Researcher: This antibody Fv covers a patch of strands, loops and short helices on a Cyanovirin-N domain-containing protein from leotiomyceta.

Target: MRSTTAAVASSPVQLLLLLHSPSKQLPHPTPSTMSFHLSGEDIRIEDNHILRARLRNVNGDLVDAEIDLDHCLGNADGMIQWDNRDFSQSCQNVHYAIEGGGAVPVLRCELRTEEGNWEARDVNLAERIENQDGRFVFT

Starting Fv: VH: EVQLEQSGAELMKPGASVKISCKATGYTFRTHNMEWIKQRPGHSLEWIGEINALLGTSYYNEKVKGKVTFTADASSNTAYMQLSSLTSEDSAVYYCARFYRGRSYWGQGTTLTVSS VL: DIELTQSPATLSVTPGDSVSLSCRASQSVDNFLHWYQQKSHESPRLLIKYASTLASGIPSRFSGSGSGTDFTLSINSVETEDFGVYFCQQIDERPYTFGGGTKLDIK

Here is the predicted structure of the unmutated complex.
């Protein structure tokens, strides 16, 4: 599946800005493979685990979208991990940040270790979350 | 490798209580929930609920309200499910399960038979 | 609670046949749906995670598709070890309910 700045940078993250090179394909109402933050507005994380935004659909309209990151992220002994669940049950200070001059949509949080320590972690949400026709999709 | 070992089969009388254990071995994270699932003979799987073994917090399916209590002992890496006021409808195989790193781990099941 | 309706209830096939099993949810669960196989007297085994991703160690003859409310588990060229009951489970909202199952009988 399928793209799309807010200019906020808190720390540099090595960013490969995903410029879609429209070689044989035009930007049509088809599934986008670009980062969702390039085609969305008002992106935030609520209640430590709900990613919300207004995402542009295939008609070009912004529609409300949400995805529960507790369905796809977990805490593995203080390390954030895809293909896991319920990371927010043992986390604190979860927030969304845009980095790399607007090109990297990052979740930041602190995760509890089994020994009771807290570890600062982040993850690039665009690794596995896409905008597909105005909906967040975990891929 | 993560493995879940459950306590053995139980033969109980109506009105009694029973406690089923589920011990995790191998590389495990106590920061994740342990799930419990019921399966009566000839029926589908029924999700009972879950406990976060680190925090001791639980979610119960409303259908088991007042029937089931989850506990956990982090030092022994063991979760427990207690069923109270047993009836014949509690006769089933009970599983503990855990989804972790894209894999689903299940105990071998504990058969509970409630008969007078 | 989200209800999952699986069909058919029973499917009899000859090894080598290709089959599709249906799971329909009473409301959208996006792609937060898993498929399991349960053989007689065994614990369930995860086959497909997140509607379409093959679980580790599962043969490539298994595949999943669908999103929202309609989901399909496909088995290409059924083998004798594939008989058993197949369950879908939604993990979108608690309680994480299971479907009623489809029994795959090998003729």
């Amino acid at each position: 599946m399928r793209s799309t700045t807010a200019a906020v940078a808190s720390s540099p993250v090595q960013l490969l800005l995903l410029l879609h090179s429209p070689s044989k394909q035009l930007p049509h109402p088809t599934p986008s493979t670009m980062s969702f933050h390039l085609s969305g507005e008002d992106i935030r994380i609520e209640d430590n685990h709900i990613l919300r935004a207004r995402l542009r659909n295939v008609n070009g309209d912004l529609v409300d979208a949400e995805i529960d990151l507790d369905h796809c992220l977990g805490n593995a002994d203080g390390m954030i991990q895809w293909d896991n669940r319920d990371f927010s049950q043992s986390c604190q200070n979860v927030h969304y940040a845009i980095e790399g001059g607007g090109a990297v949509p990052v979740l930041r949080c602190e995760l509890r270790t089994e020994e009771g320590n807290w570890e600062a972690r982040d993850v690039n949400l665009a690794e596995r979350i896409e905008n597909q026709d105005g909906r967040f999709v975990f891929t | 490798e993560v493995q879940l070992e459950q306590s053995g089969a139980e033969l109980m009388k109506p009105g009694a209580s029973v406690k089923i254990s589920c011990k995790a071995t191998g590389y495990t994270f106590r920061t994740h929930n342990m799930e419990w699932i019921k399966q009566r003979p000839g029926h589908s799987l029924e999700w009972i609920g879950e406990i976060n073994a680190l925090l001791g917090t639980s979610y119960y399916n409303e259908k088991v309200k007042g029937k089931v209590t989850f506990t956990a002992d982090a030092s022994s890496n063991t979760a427990y499910m207690q069923l109270s006021s047993l009836t014949s409808e509690d006769s089933a195989v009970y599983y503990c399960a855990r989804f972790y790193r894209g894999r689903s781990y299940w105990g071998q099941g504990t058969t509970l038979t409630v008969s007078s | 609670d989200i209800e999952l309706t699986q069909s058919p209830a029973t499917l009899s096939v000859t090894p080598g046949d290709s089959v599709s099993l249906s799971c329909r949810a009473s409301q959208s669960v996006d792609n937060f749906l898993h498929w399991y196989q349960q053989k007689s007297h065994e614990s369930p085994r995860l086959l497909i995670k997140y509607a379409s991703t093959l679980a580790s160690g599962i043969p490539s003859r298994f595949s999943g598709s669908g999103s929202g409310t309609d989901f399909t588990l496909s088995i290409n060229s059924v083998e004798t070890e594939d008989f058993g009951v197949y369950f879908c489970q939604q993990i979108d909202e608690r309680p994480y309910t299971f479907g009623g199952g489809t029994k795959l009988d090998i003729k």

What is that surface like?

Modeller: It is largely polar, with a charged loop running from D83 to D86. H71 and F138 lie on one side, and Q89, S90, R112 and E114 on another. Binder residues are marked heavy or light, the rest are the target's, and numbering is sequential along each chain. All structures and binding effects here are computed, not measured.

Researcher: With the starting Fv as the template, what does heavy F29M/light D92N do?

Modeller: It ranks about level, so the template stays. Heavy F29 only grazes E114, and methionine finds no lasting contact. Light N92 packs less against H71 but keeps the backbone hydrogen bond, which needs no particular side chain.

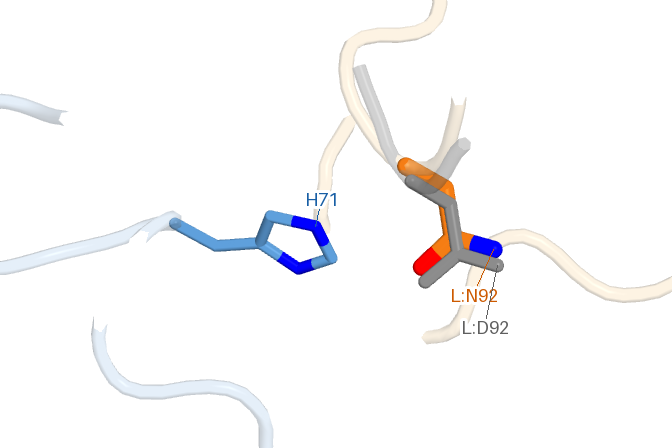
Light D92N beside H71, with the old side chain gray, the new one orange and the target blue. The close-ups each come from a single predicted structure, whose polar contacts are dashed; the description keeps to bonds found in a majority of the models.

Researcher: And heavy R30Q/light N31K?

Modeller: That scores far below the template, which we keep. Light N31, in CDR-L1, hydrogen-bonds to the F138 backbone, whereas lysine merely brushes that residue, perhaps being too long. Heavy position 30 skims E114 either way, but neighbouring heavy T31 loses its bond to the N75 backbone.

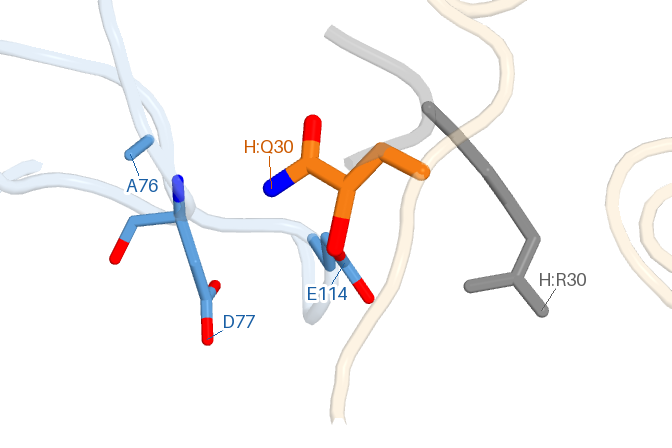
Heavy R30Q with A76, D77 and E114.

Researcher: What about heavy L54F/light D92E?

Modeller: The pair is predicted to boost binding and becomes the template. In CDR-H2, heavy L54 rests on R112, while the broader phenylalanine ring spans S90, R112, T113 and E114. Light E92 keeps the backbone bond to H71. The pose also shifts, trading several polar contacts and giving heavy E50 a salt bridge to R85, so the ring may be only part of the explanation.

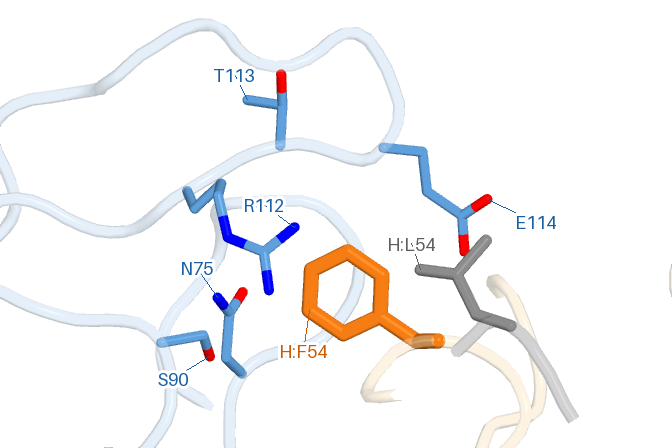
Heavy L54F with N75, S90, R112, T113 and E114, the old binder laid onto the new pose.

Researcher: How does heavy R30K/heavy L55V fare?

Modeller: It underperforms in silico and is dropped. In the template, heavy R30 of CDR-H1 packs and forms a salt bridge with E114, but lysine offers just a backbone bond. Heavy V55 touches S90 without reaching Q89 as leucine does. Heavy F54 also slips off E114.

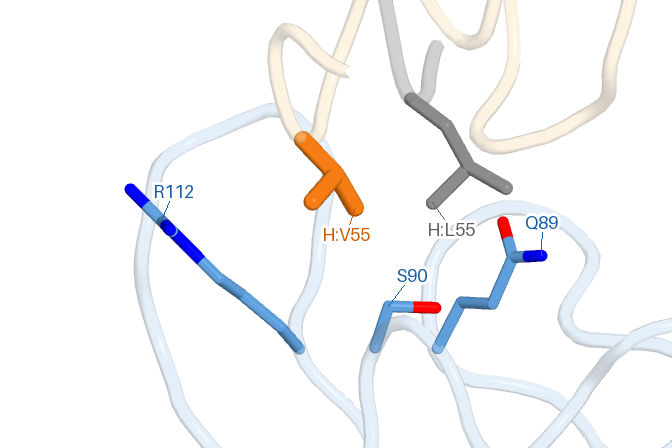
Heavy L55V with Q89, S90 and R112.

Researcher: Suppose we take heavy F99A/light N31W?

Modeller: It ranks far worse, leaving the template unchanged. Alanine removes the CDR-H3 ring lying against D83, and tryptophan puts bulk where light N31 bonds to F138. Either could matter, but the modelled pose is too uncertain to read new contacts.

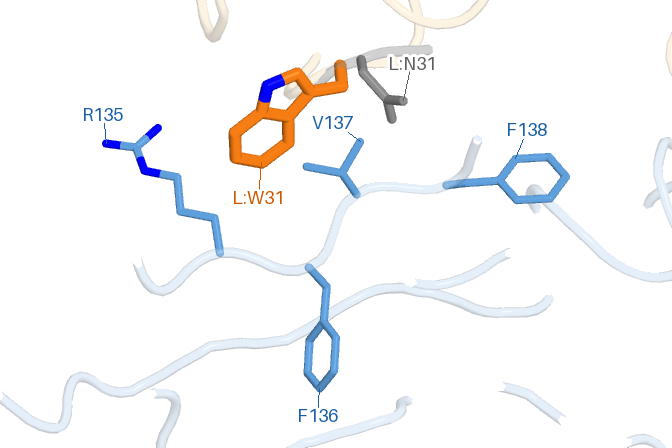
Light N31W with R135, F136, V137 and F138.

Researcher: And heavy H32T/heavy E50I?

Modeller: This is predicted to be very harmful, and we discard it. Heavy H32 has only a faint contact with A76, while heavy E50 pairs with R85, albeit near the like-charged D86. Neither replacement holds a contact. Losing that salt bridge plausibly costs more than any relief from repulsion.

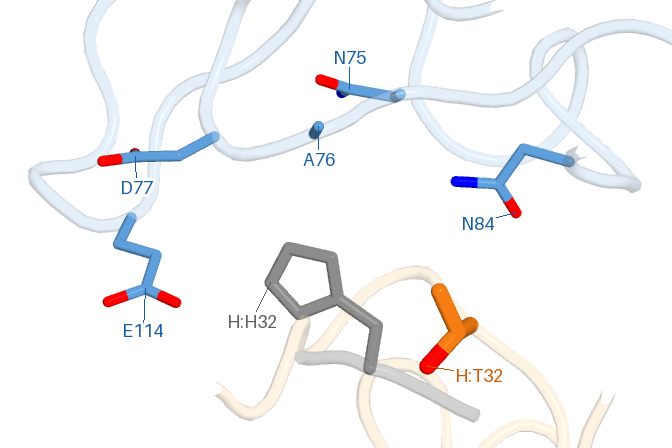
Heavy H32T with N75, A76, D77, N84 and E114.

Researcher: What happens with heavy F54N/light R94N?

Modeller: It scores far below the template, so neither edit stays. Small, polar heavy N54 hardly reaches S90 and R112, where the ring packs broadly. In CDR-L3, light N94 gives up arginine's salt bridge to D86 and gains nothing.

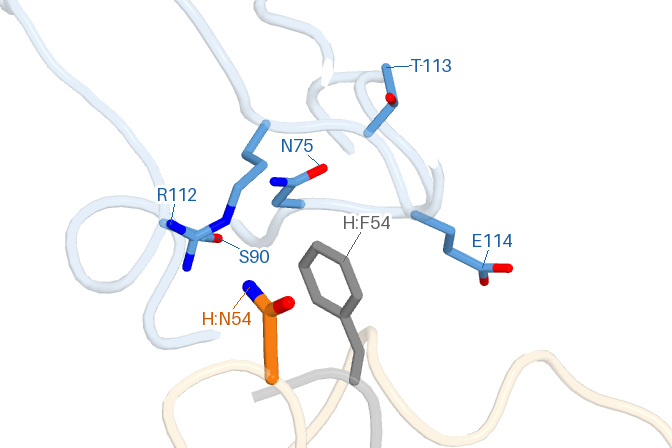
Heavy F54N with N75, S90, R112, T113 and E114.

Researcher: How about heavy L55V/heavy F99W?

Modeller: This step outperforms the template in silico and replaces it. Heavy F99 simply leans on D83, whereas tryptophan, with its larger ring and NH donor, packs on N84 and R85 and bonds to the D83 backbone. Heavy V55 again touches just S90, and heavy E50 loses its bridge. Valine appears in both a loss and a gain, so its own effect is unclear.

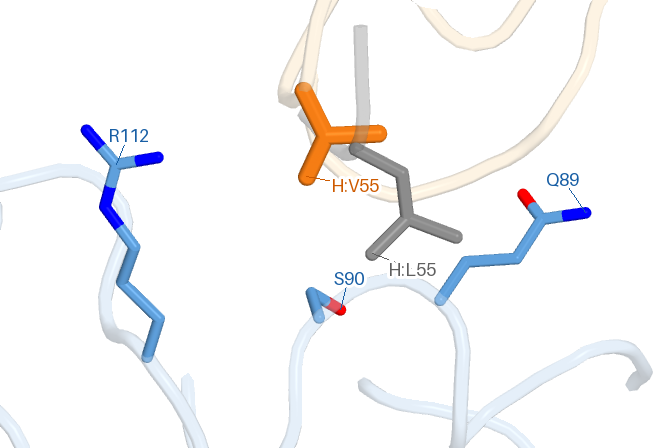
Heavy L55V with Q89, S90 and R112, the old binder laid onto the new pose.

Researcher: And heavy Y100E/heavy R101G?

Modeller: It ranks better, and both edits carry forward. Heavy position 100 has only glancing contacts before and after. Heavy R101 packs on Q81 and makes backbone bonds to D83 and N84, which glycine only skims. Light Y50 gains packing on D83, but the contacts don't really explain the improvement.

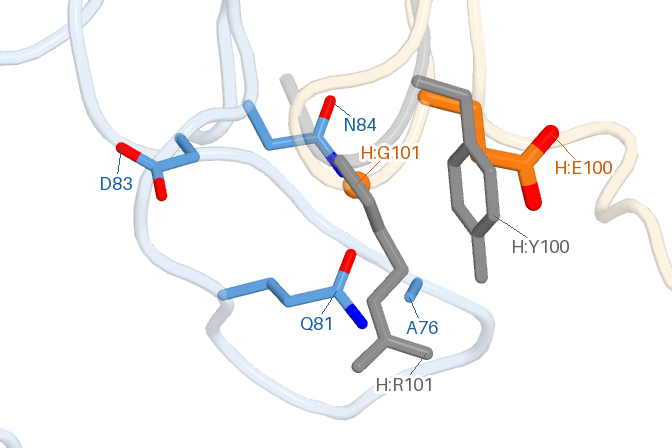
Heavy R101G and Y100E with A76, Q81, D83 and N84.

Researcher: What comes of heavy E50I/heavy N52D?

Modeller: It is predicted to diminish binding sharply, so the template stands. Isoleucine removes a charge near D86, while aspartate replaces the CDR-H2 amide that bonds to Q89 and cannot donate a hydrogen bond as it can. No reliable pose emerges, leaving the cause uncertain.

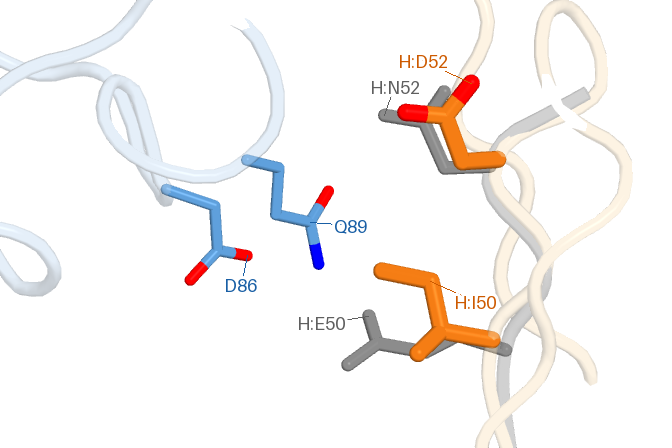
Heavy N52D and E50I with D86 and Q89, the variant laid onto the earlier design's pose.

Researcher: And heavy W99F/light E92D?

Modeller: Restoring those starting residues is predicted to be harmless, with no real gain, so we keep the template. Heavy F99 packs on D83 and N84 without tryptophan's hydrogen bond, and light D92 still bonds to H71. New backbone bonds from heavy G101 and the returning heavy E50 bridge may compensate.

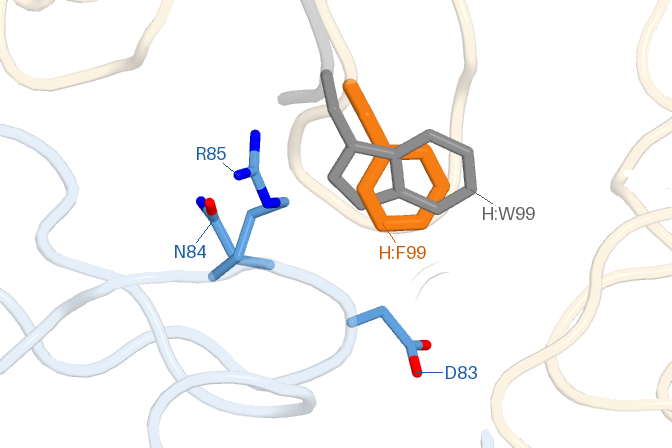
Heavy W99F with D83, N84 and R85.

Researcher: Where does heavy R30N/heavy E50Q land?

Modeller: It scores below the template and is set aside. Short, neutral heavy N30 keeps one backbone bond to E114 but loses arginine's packing and salt bridge. Heavy Q50 avoids the charge repulsion with D86, yet scarcely contacts it or Q89.

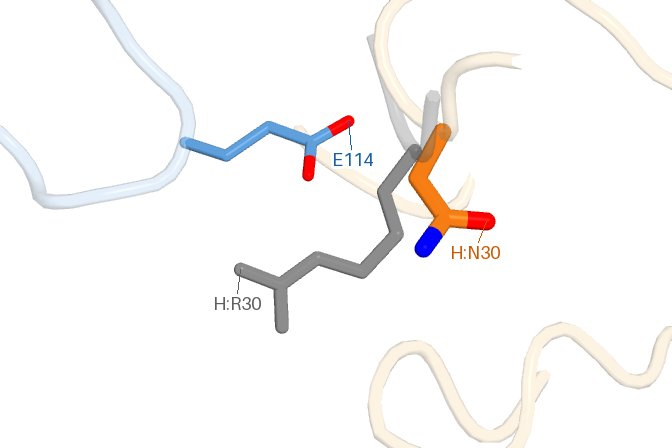
Heavy R30N beside E114.

Researcher: What of heavy T57M/light R94V?

Modeller: The pair ranks worse and isn't kept. Heavy T57 only brushes Q89, and neither new residue makes a steady contact. Valine cannot replace light R94's salt bridge to D86, which seems the likelier cost.

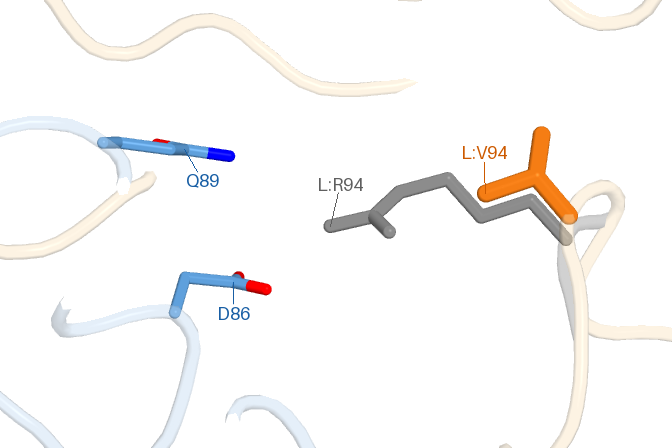
Light R94V with D86 and Q89.

Researcher: And heavy F54I/light K49Y?

Modeller: It underperforms in silico, so the template holds. Heavy I54 packs only on R112, much like the original leucine. At light framework position 49, tyrosine lies against D83 but cannot match lysine's salt bridge. Heavy F29 loses packing too, though heavy T31 gains contact with E114.

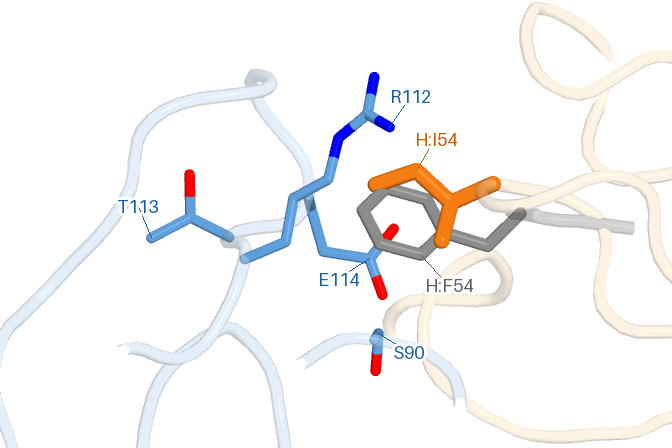
Heavy F54I with S90, R112, T113 and E114.

Researcher: What does heavy E100Q/light E92L do?

Modeller: It is predicted to be helpful and becomes the template. Light L92 packs on H71 without glutamate's backbone bond, and heavy Q100 remains marginal, near Q81 and D83. Heavy E50 regains its bridge to R85. Shedding two negative charges may suit this aspartate-bearing surface, though neither edit is isolated.

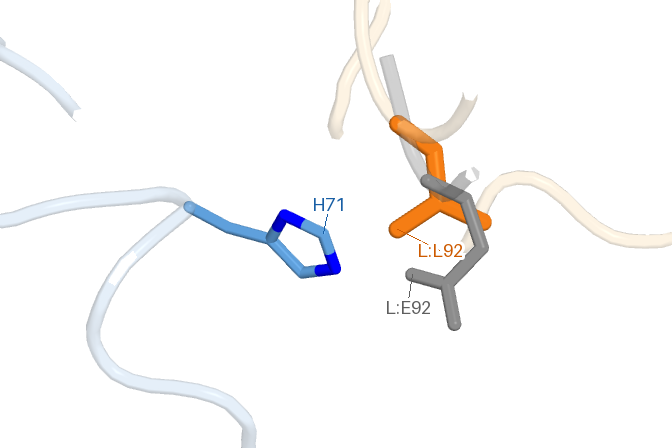
Light E92L beside H71.

Researcher: Which design is best overall?

Modeller: That template, which ranks far better than the start and has a confidently predicted interface. It carries heavy L54F/L55V/F99W/Y100Q/R101G and light D92L.

Final Fv: VH: EVQLEQSGAELMKPGASVKISCKATGYTFRTHNMEWIKQRPGHSLEWIGEINAFVGTSYYNEKVKGKVTFTADASSNTAYMQLSSLTSEDSAVYYCARWQGGRSYWGQGTTLTVSS VL: DIELTQSPATLSVTPGDSVSLSCRASQSVDNFLHWYQQKSHESPRLLIKYASTLASGIPSRFSGSGSGTDFTLSINSVETEDFGVYFCQQILERPYTFGGGTKLDIK

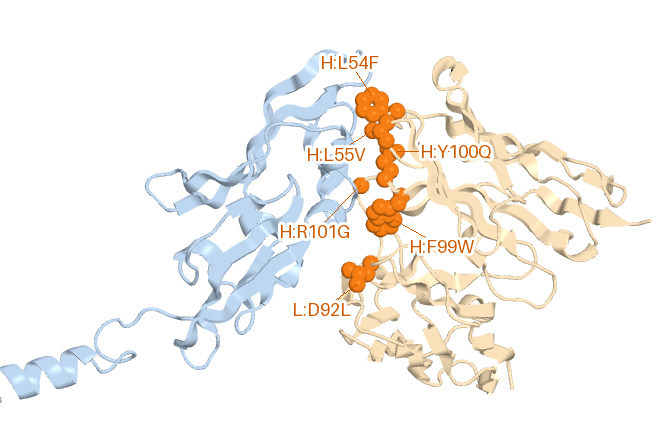
The whole final complex, target pale blue and binder pale orange, with side chains that differ from the start as orange spheres.

Researcher: So what does this target want from a binder?

Modeller: With the caveat that every edit comes paired, the predictions favor charge partners around the central loop: light K49 for D83, heavy E35 and E50 for R85, and light R94 for D86. They favor aromatic rings at heavy 54, across S90 and R112 to E114, and at heavy 99, against D83 and N84. Heavy R30 suits E114, and light N31 suits the F138 backbone. Light 92 is tolerant, with leucine against H71 in the best design, and heavy 101 needs no side chain. They argue against shrinking those rings to non-aromatic residues, enlarging light 31, or replacing the charge partners, even heavy E50 beside D86.